# A helical minibinder on an aminomethyltransferase domain: replacements at the interface

The binder covers a mostly apolar patch of the target, where strands present isoleucine, leucine, threonine and tyrosine side chains. A loop containing a proline borders this patch, and lysines and arginines lie around its rim. The target is an aminomethyltransferase from a Tissierellia bacterium, and the sequence shown may be one domain of it. No binding was measured: the structures and the effects described here are all computed by a structure prediction model.

Target sequence: MAQKSGGLKRKIVGFELLDKRISRHGYEVYSENEKIGIVTTGYQSPTLQKSIGLALIDAQYAALGNEIYIDIRNKKVPAKIVSRSFYKK

Starting binder sequence: SEELRELREEFRETRELFEGFFDFQREEMRDLERMMRRGDSKYSPEKLEEMLENLKGNFEEDIEGFNREMREMEREIRELEREERRRRRNQ

Here is the predicted structure of the unmutated complex.
């Protein structure tokens, strides 16, 4: 527990939902059964035809490609951490 | 101090990521507007207007939230800077 600060070092990451649902500010982010952060923004991108967003999470979970889950109305919806390049043409 | 350095780095990284994300959203809005003017899209004009309105609404809301968060981080940074100066003067 050292890490009260396992939350001391945090990172904003980009993500794609593997679903059509939209994440919203304040929704909780999970790895397995542990809350690791929150969504800061999310929307459905018309260019990418994907639901994407940004989340503030514990840095230890921030690896590209890592699978995370967004709690949307009590359903854990899978998402994948992606690089900034996902929103460049 | 280490804490101050880490918070400044977090501020910079957060700002850069959000700015890139917002730039992308602005580009999407321009693309939708161009499609509406040209009429060469697979989407109907009504659908394009809906998509643009939704994108603008989300963008405005996200900007407000981002600005609030950045102001809070700036206040934290300034408070740590003042504390650090106070400690140096008292030595």
């Amino acid at each position: 527990m050292a890490q009260k600060s396992g939350g001391l070092k945090r990172k904003i990451v980009g993500f794609e939902l593997l679903d059509k649902r939209i994440s919203r500010h304040g929704y909780e982010v999970y790895s397995e059964n542990e809350k690791i952060g929150i969504v800061t923004t999310g929307y459905q991108s018309p260019t990418l035809q994907k639901s994407i967003g940004l989340a503030l999470i514990d840095a230890q979970y921030a690896a590209l490609g890592n699978e995370i889950y967004i709690d949307i109305r009590n359903k854990k919806v899978p998402a994948k951490i992606v690089s900034r390049s996902f929103y460049k043409k | 101090s280490e804490e101050l350095r880490e918070l400044r780095e977090e501020f910079r990284e957060t700002r850069e990521l959000f700015e890139g994300f917002f730039d992308f959203q602005r580009e999407e809005m321009r693309d939708l507007e161009r499609m509406m003017r040209r009429g060469d899209s697979k989407y109907s004009p009504e659908k394009l207007e809906e998509m643009l309105e939704n994108l603008k609404g989300n963008f405005e809301e996200d900007i407000e939230g981002f600005n609030r968060e950045m102001r809070e981080m700036e206040r934290e940074i300034r408070e740590l800077e003042r504390e650090e100066r106070r400690r140096r003067r008292n030595q």

The binder is a 91-residue minibinder with two interface helices. In helix 1, binder Leu17, Phe18, Phe21 and Phe24 supply most of the apolar contact, while Glu28 hydrogen-bonds to target Tyr43, Ser45 and Thr47. Binder Asp31 forms a salt bridge with target Lys89. Helix 2 adds Leu55 against target Tyr43 and Pro46, Asn58 against Tyr43, and Asp62 at Thr41. This starting binder is the first template, and each mutant is compared with the template of its moment.

## 1. Phenylalanine 21 to alanine, phenylalanine 24 to leucine

Both replacements fall in helix 1. In the template, Phe21 is buried among target Thr41, Tyr43, Ile52, Gly53, Leu54, Phe86 and Tyr87, and Phe24 lies against Thr47, Leu48 and Tyr87. Should the binder carry both replacements, its predicted affinity for the target will fall, and the template stays as it was. Ala21 and Leu24 each keep only target Tyr87. The likely reason is lost apolar and aromatic surface, though the pair cannot show which position matters more.

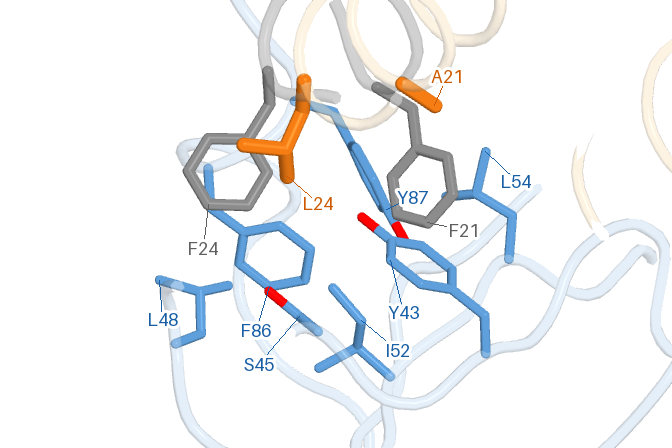
Close-up of phenylalanine 21 to alanine and phenylalanine 24 to leucine, with old side chains gray, new ones orange, and target residues including Tyr43, Ile52, Leu54 and Tyr87 blue. Dashes in these pictures mark polar contacts in a single prediction; a bond that most other predictions lack is treated as absent in the text.

## 2. Phenylalanine 24 to methionine

Here Phe24, which touches target Thr47, Leu48 and Tyr87, is replaced alone. With methionine 24, the predicted association of this binder with the target seems to deteriorate, and the template is retained. Met24 meets only target Phe86, and the salt bridge between binder Asp31 and target Lys89 disappears. Methionine is apolar but not aromatic, so it probably replaces the ring poorly beside Tyr87.

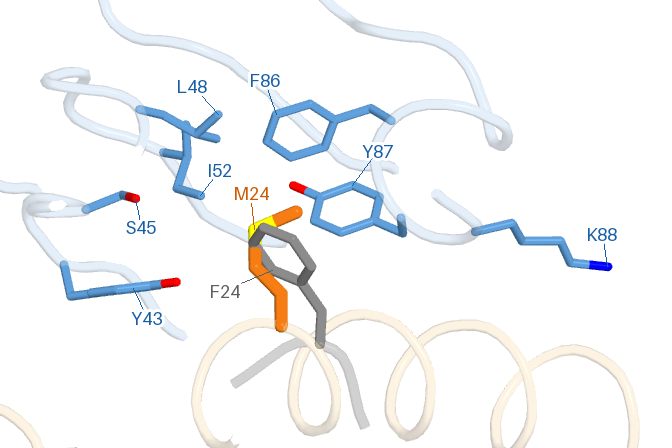
Close-up of phenylalanine 24 to methionine, with target Tyr43, Leu48, Ile52, Phe86 and Tyr87 among the residues drawn.

## 3. Aspartate 62 to serine

Asp62, in helix 2, hydrogen-bonds to target Thr41 and rests against it. Change: aspartate 62 to serine. Predicted effect on the binder's hold on the target: tighter. Serine 62 is therefore carried into the new template. Ser62 keeps both the hydrogen bond and the contact with Thr41, which suggests that a small polar group is enough here and a charge is not required. Elsewhere, binder Phe24 reaches target Ile52 and Arg68 hydrogen-bonds to His25, while the Asp31 salt bridge is lost.

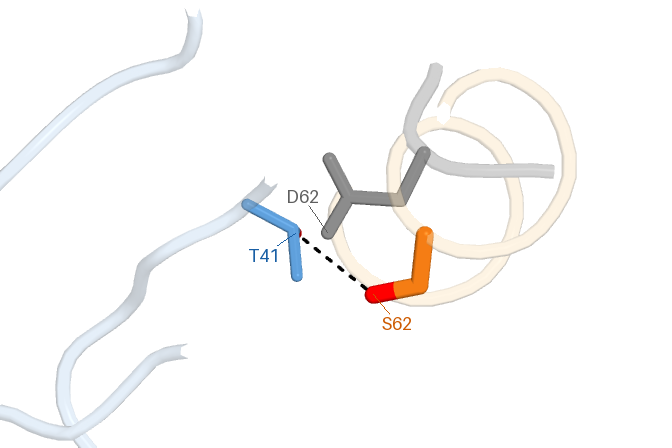
Close-up of aspartate 62 to serine at target Thr41.

## 4. Glutamate 6 to aspartate

Glu6 lies near the start of helix 1 and has no lasting contact with the target. Once aspartate 6 is in the sequence, predicted affinity will be more or less unchanged, and the template keeps Glu6. Asp6 makes no lasting contact either. The replacement shortens the side chain but preserves its negative charge, so a small effect is unsurprising.

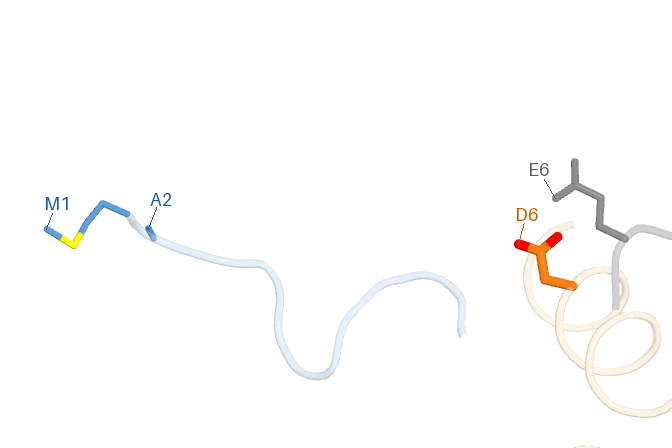
Close-up of glutamate 6 to aspartate, with target Met1 and Ala2 drawn.

## 5. Glutamate 10 to arginine, glutamate 28 to arginine

Both replacements reverse a charge in helix 1. Glu10 lies against target Lys9, and Glu28 hydrogen-bonds to target Tyr43, Ser45 and Thr47, including the backbone of Thr47, while also touching Pro46. The mutant bearing both arginines is predicted to underperform the template by a wide margin, and neither is kept. The model does not place this mutant reliably, so its new contacts cannot be read. Arginine beside Lys9 would set like charges together, and arginine 28 removes the acid from the hydrogen-bonding site, but the pair leaves their shares unresolved.

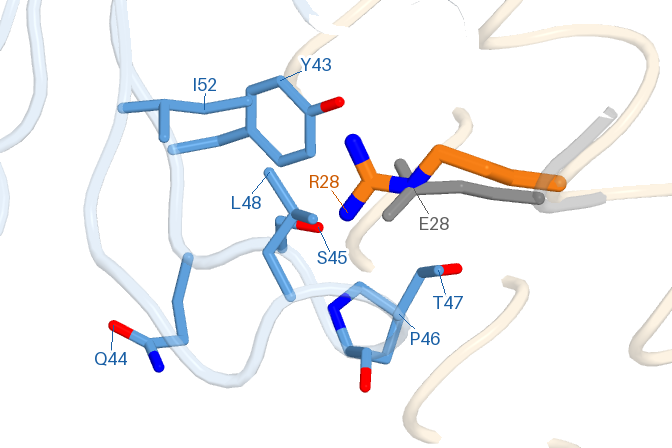
Close-up of glutamate 28 to arginine, the mutant laid onto the earlier design's pose, near target Tyr43, Ser45, Pro46 and Thr47.

## 6. Methionine 51 to phenylalanine

Met51, in helix 2, only grazes target Pro46. Should the binder carry phenylalanine 51, its predicted affinity for the target will fall, so methionine stays in the template. Phe51 settles on no target residue. The larger ring apparently finds no partner in this setting, although the loss of so slight a contact explains little of the result.

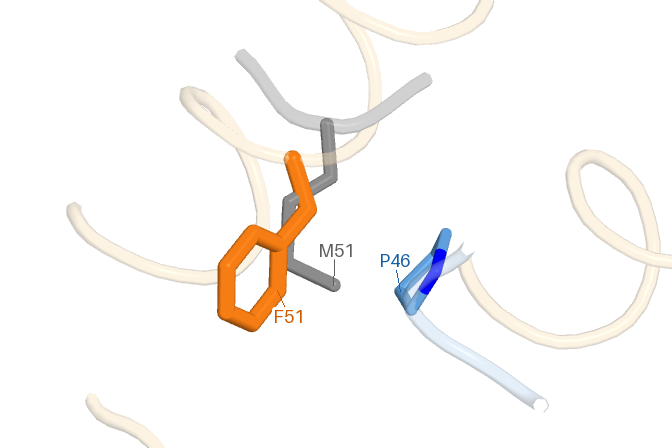
Close-up of methionine 51 to phenylalanine near target Pro46.

## 7. Glutamate 3 to tyrosine, phenylalanine 24 to methionine, glutamate 28 to proline

All three replacements are in helix 1. Glu3 touches target Lys4, Phe24 lies against Thr47, Leu48, Ile52 and Tyr87, and Glu28 holds its hydrogen bonds to Tyr43, Ser45 and Thr47. With these three replacements, the predicted association of this binder with the target seems to deteriorate severely, and the template is unchanged. No dependable arrangement emerges from which to read contacts. Proline is poorly suited to the middle of a helix and cannot supply the acid's hydrogen bonds, so it is a plausible contributor, but the three effects are not separated.

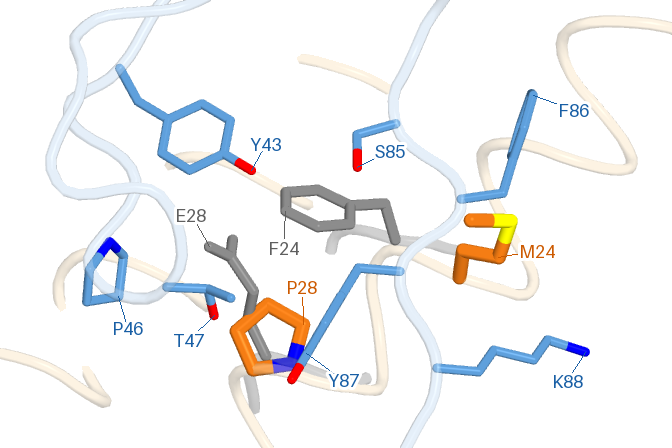
Close-up of phenylalanine 24 to methionine and glutamate 28 to proline, the mutant laid onto the earlier design's pose, with target Tyr43, Pro46, Thr47 and Tyr87 among the residues drawn.

## 8. Leucine 55 to alanine

Leu55, in helix 2, fits against target Tyr43 and Pro46. Change: leucine 55 to alanine. Predicted effect on the binder's hold on the target: much looser. Leucine 55 remains in the template. Ala55 makes only marginal contact with Tyr43 and none with Pro46. Nearby, binder Phe18 loses target Ile12, Phe21 loses Gly53 and Phe24 loses Thr47, despite some new contacts with Thr41 and Tyr43. The small side chain probably leaves too little apolar surface between helix 2 and the target.

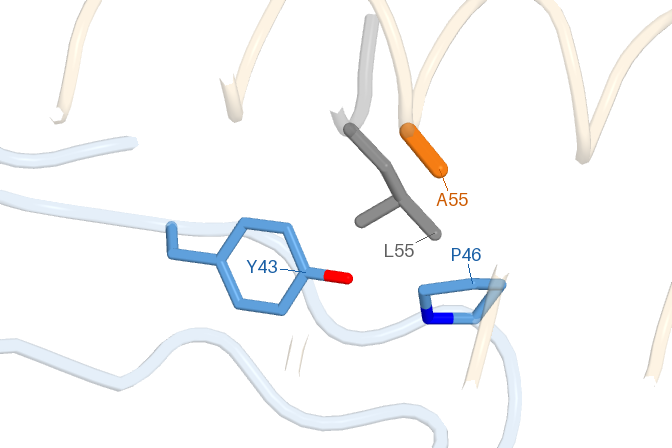
Close-up of leucine 55 to alanine beside target Tyr43 and Pro46.

## 9. Glutamate 3 to arginine, glutamate 6 to asparagine, asparagine 58 to valine

Glu3 touches target Lys4, Glu6 has no lasting partner, and Asn58, in helix 2, lies against target Tyr43. Once all three replacements are in the sequence, predicted affinity will be roughly unchanged, and none is carried forward. Arg3 and Asn6 make no lasting contact, while Val58 still rests on Tyr43. Keeping that contact may explain why losing the polar group at position 58 costs little, though opposing small effects within the trio cannot be excluded.

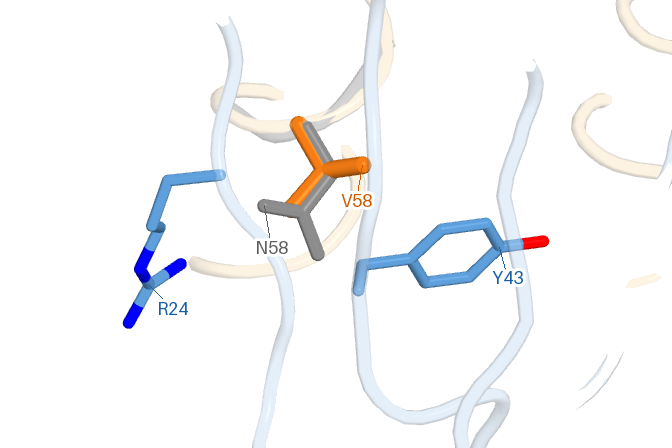
Close-up of asparagine 58 to valine near target Arg24 and Tyr43.

## 10. Glutamate 28 to arginine

This mutant isolates a replacement seen earlier in company. Glu28 still hydrogen-bonds to target Tyr43, Ser45 and Thr47 and touches Pro46. The binder bearing arginine 28 alone is predicted to underperform the template by a wide margin, so glutamate stays. Arg28 lies against Tyr43 and Leu48, but every hydrogen bond of the old side chain is gone. Binder Phe24 also loses target Thr47 and Tyr87. Exchanging an acid for a longer, positively charged group most likely forfeits the polar network.

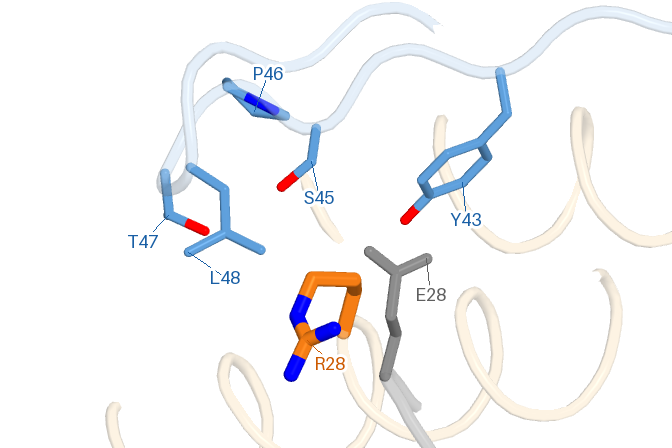
Close-up of glutamate 28 to arginine, with target Tyr43, Ser45, Pro46, Thr47 and Leu48 drawn.

## 11. Phenylalanine 24 to tryptophan

In the present template, Phe24 touches target Thr47, Leu48, Ile52 and Tyr87. Should the binder carry tryptophan 24, its predicted affinity for the target will fall, and phenylalanine is retained. Trp24 keeps Thr47, Leu48 and Tyr87 and adds a hydrogen bond to Tyr43, but loses Ile52. The site may be too tight for the larger ring system, although the contacts alone explain the decline only in part.

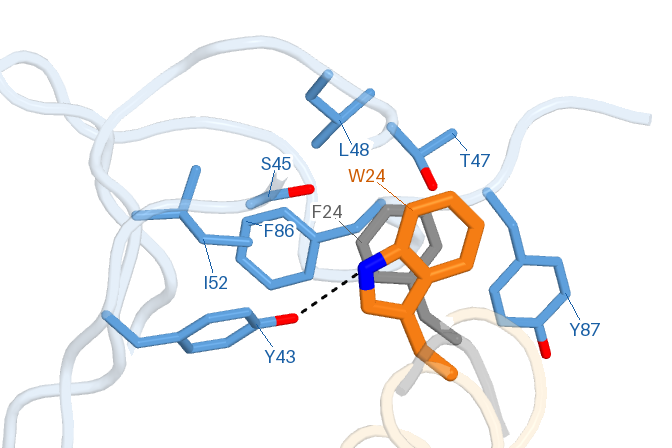
Close-up of phenylalanine 24 to tryptophan, with target Tyr43, Leu48, Ile52 and Tyr87 among the residues drawn.

## 12. Phenylalanine 24 to methionine

The single methionine replacement returns, now in the template with Ser62, where Phe24 also reaches target Ile52. With methionine 24, the predicted association of this binder with the target seems to deteriorate, and Phe24 stays. Met24 touches Phe86 and Tyr87 but gives up Thr47, Leu48 and Ile52. As in the earlier background, a flexible, non-aromatic chain seems a poor substitute for the phenyl ring.

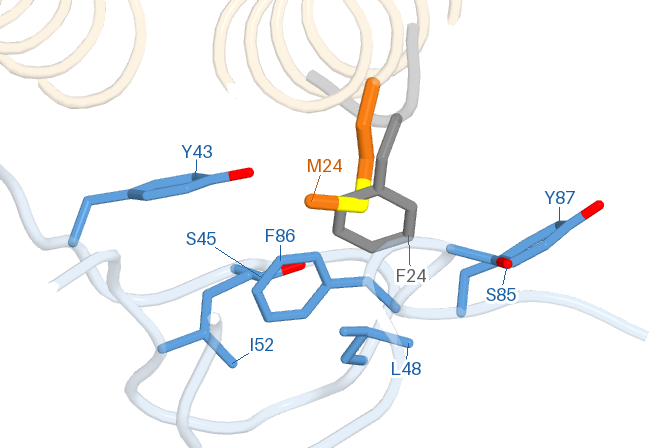
Close-up of phenylalanine 24 to methionine, with target Leu48, Ile52, Phe86 and Tyr87 among the residues drawn.

## 13. Phenylalanine 18 to glutamine

Phe18, in helix 1, lies against target Ile12 and Leu54. Change: phenylalanine 18 to glutamine. Predicted effect on the binder's hold on the target: neither tighter nor looser, to a close approximation. The template keeps phenylalanine. Gln18 hydrogen-bonds to target Thr40 and Thr41, and the binder settles in a somewhat different position. Binder Phe21 gains Tyr87, while Thr14 loses Ile12 and Phe24 loses Ile52. New polar contacts may compensate for the missing ring.

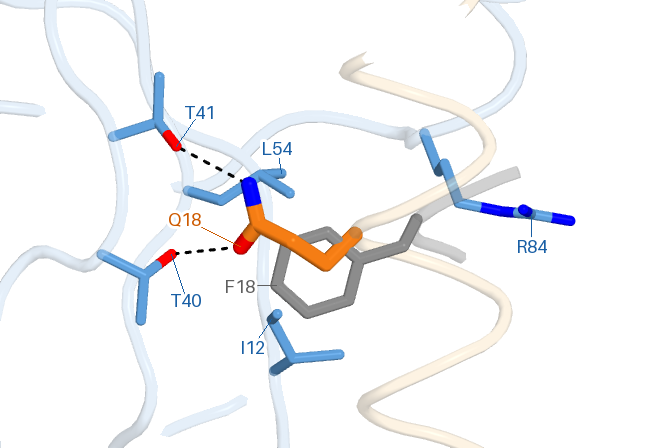
Close-up of phenylalanine 18 to glutamine near target Ile12, Thr40, Thr41, Leu54 and Arg84.

## 14. Glutamate 10 to leucine, methionine 51 to phenylalanine, glycine 65 to isoleucine

Glu10, in helix 1, touches target Lys9. In helix 2, Met51 grazes Pro46 and Gly65 makes only passing contact with Thr40. Once all three replacements are in the sequence, predicted affinity will be higher, and all three enter the new template with Ser62. Leu10 lies against target Arg10, Lys11 and Leu56, Phe51 now meets Pro46, and Ile65 reaches His25. Binder Glu13 also forms a salt bridge with Lys11. Added apolar surface is a reasonable explanation, but the credit cannot be divided. Phenylalanine 51 alone was predicted to weaken the earlier template, so its effect may depend on its surroundings.

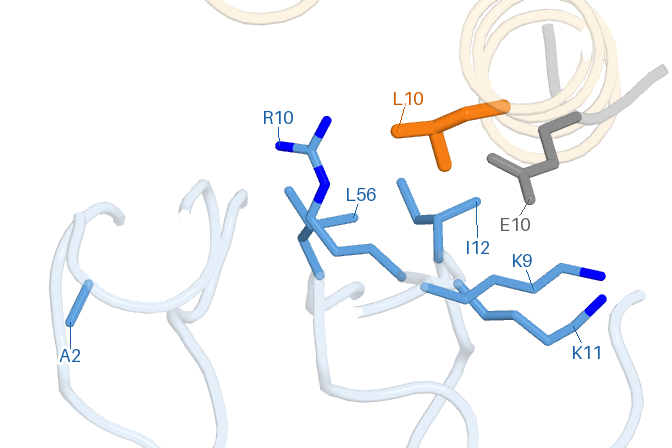
Close-up of glutamate 10 to leucine, with target Lys9, Arg10, Lys11 and Leu56 among the residues drawn.

## 15. Aspartate 23 to asparagine, leucine 55 to glutamine

Asp23, in helix 1, has no lasting target contact, whereas Leu55 fits against target Tyr43 and Pro46. The binder bearing both replacements is predicted to underperform the template by a wide margin, and neither is kept. Asn23 remains without a partner. Gln55 holds Tyr43 but loses Pro46, and binder Asn58 loses Tyr43. A polar side chain probably suits this apolar contact badly, though the pair does not isolate position 55.

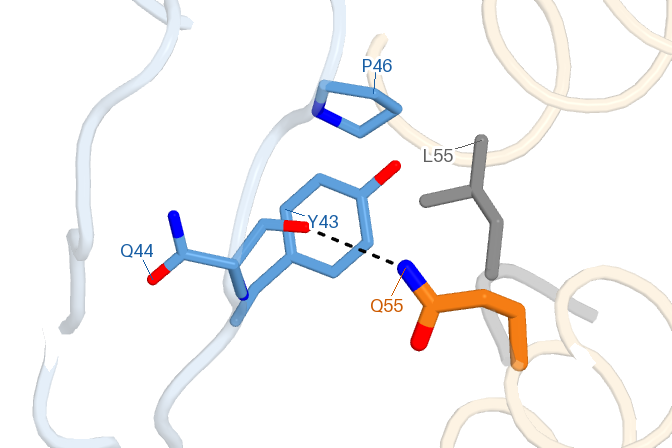
Close-up of leucine 55 to glutamine near target Tyr43, Gln44 and Pro46.

## 16. Leucine 17 to methionine, glutamate 27 to glutamine

Both positions are in helix 1. Leu17 touches target Ile12, Val13, Leu54 and Arg84, while Glu27 has no lasting partner in this template. Should the binder carry both replacements, its predicted affinity for the target will rise, and both join the template. Met17 keeps all four contacts, and Gln27 just brushes Lys89. Binder Phe18 exchanges Ile12 for Thr40, and Phe24 loses Thr47. These contacts do not explain the gain, nor can it be assigned to either replacement.

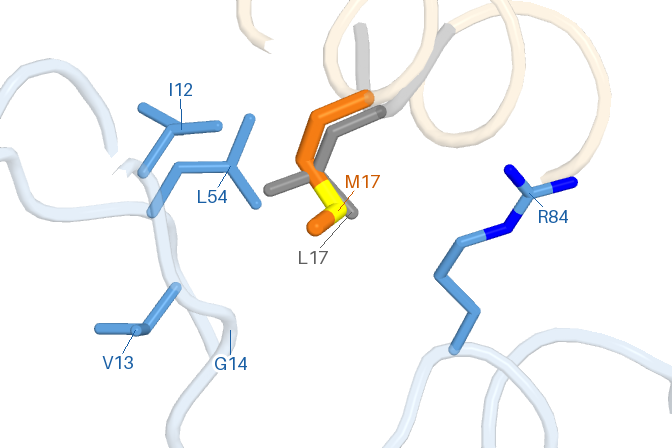
Close-up of leucine 17 to methionine, with target Ile12, Val13, Leu54 and Arg84 among the residues drawn.

## 17. Glutamate 6 to aspartate, serine 62 to aspartate

Glu6 now touches target Lys9, and Ser62 hydrogen-bonds to Thr41. The second replacement restores the original residue at position 62. With both aspartates, the predicted association of this binder with the target seems to hold at about the same level, and the template keeps Glu6 and Ser62. Asp6 still touches Lys9, and Asp62 keeps the hydrogen bond while resting against Thr41. Either polar side chain can evidently serve this threonine, so the earlier advantage of serine may depend on the background.

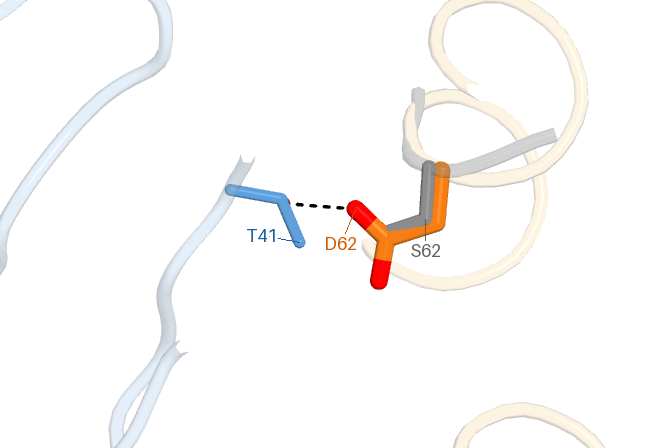
Close-up of serine 62 to aspartate at target Thr41.

## 18. Glutamate 6 to aspartate

Now position 6 is changed alone, with Glu6 again in contact with target Lys9. Change: glutamate 6 to aspartate. Predicted effect on the binder's hold on the target: neither appreciably tighter nor looser. The template remains as it was. Asp6 keeps the contact with Lys9, and the shared negative charge plausibly makes the two acids interchangeable.

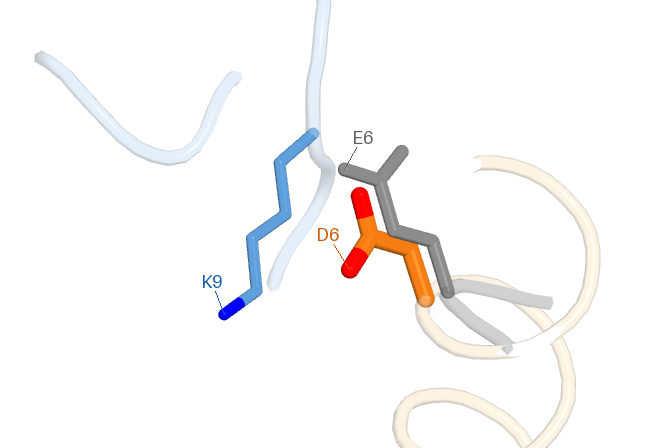
Close-up of glutamate 6 to aspartate near target Lys9.

## 19. Glutamate 6 to glutamine, glutamate 28 to arginine

Glu6 touches target Lys9, while Glu28 hydrogen-bonds to Tyr43, Ser45 and Thr47 and lies against Ser45, Pro46 and Thr47. Once both replacements are in the sequence, predicted affinity will be far lower, and the template is not altered. The model gives no trustworthy placement, so the new contacts remain unknown. Loss of the acid at position 28 is the likelier cause, since arginine there was also very unfavorable alone, but the part played by Gln6 is not isolated.

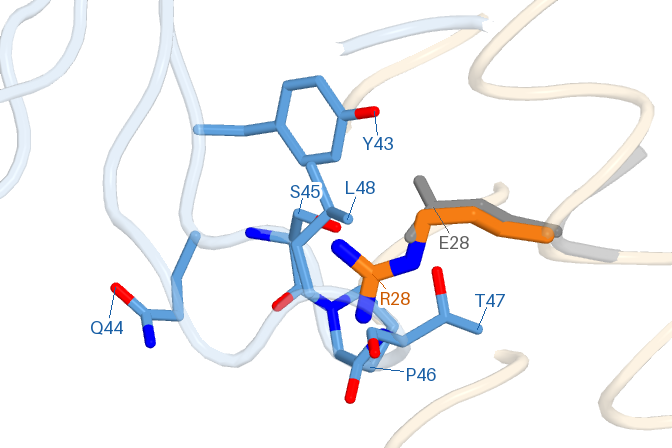
Close-up of glutamate 28 to arginine, the mutant laid onto the earlier design's pose, with target Tyr43, Ser45, Pro46, Thr47 and Leu48 among the residues drawn.

## The best design

The best design overall is the template formed by mutant 16. It carries leucine 10, methionine 17, glutamine 27, phenylalanine 51, serine 62 and isoleucine 65, and is predicted to bind far better than the starting binder.

Final binder sequence: SEELRELRELFRETREMFEGFFDFQRQEMRDLERMMRRGDSKYSPEKLEEFLENLKGNFEESIEIFNREMREMEREIRELEREERRRRRNQ

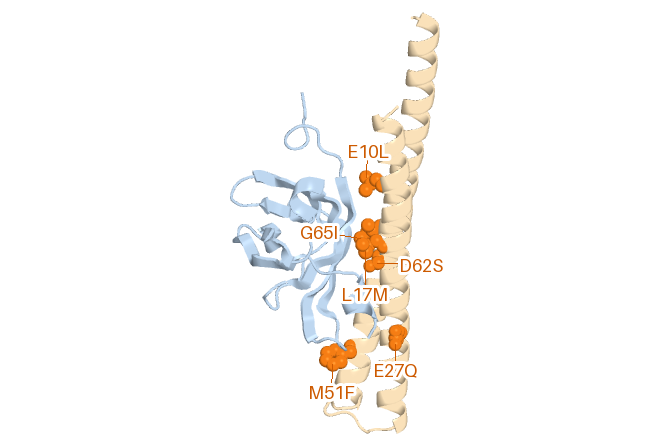
The whole final complex, with the target pale blue, the binder pale orange and the side chains that differ from the start shown as orange spheres.

## What this target wants from a binder

The predictions favor an apolar ridge on helix 1 set against the target's strands. Position 24 calls for phenylalanine: methionine weakens the predicted hold in two backgrounds, and tryptophan does so in one. Phenylalanine 21 has the broadest apolar contact, but its replacement was tried only together with that of Phe24. Position 18 is more permissive, accepting phenylalanine or a hydrogen-bonding glutamine. Methionine 17 is compatible with the best design, though its own contribution is unresolved.

Position 28 needs glutamate, which serves target Tyr43, Ser45 and Thr47. Arginine is very unfavorable there even alone, and proline appears only in a poor triple mutant. Position 55 needs an apolar side chain of leucine's size to meet Tyr43 and Pro46: alanine is very unfavorable alone, and glutamine fares as badly alongside a second change.

At position 62, a small polar or acidic residue can serve Thr41. Position 58 appears to tolerate asparagine or valine against Tyr43. Near the target's Lys9, position 6 accepts either acid. Leucine 10, phenylalanine 51 and isoleucine 65 are favored as a group, not as proven individual gains. What the predictions advise against most clearly is removing the acid at position 28 or trimming the leucine at position 55, followed by replacing the phenyl ring at position 24.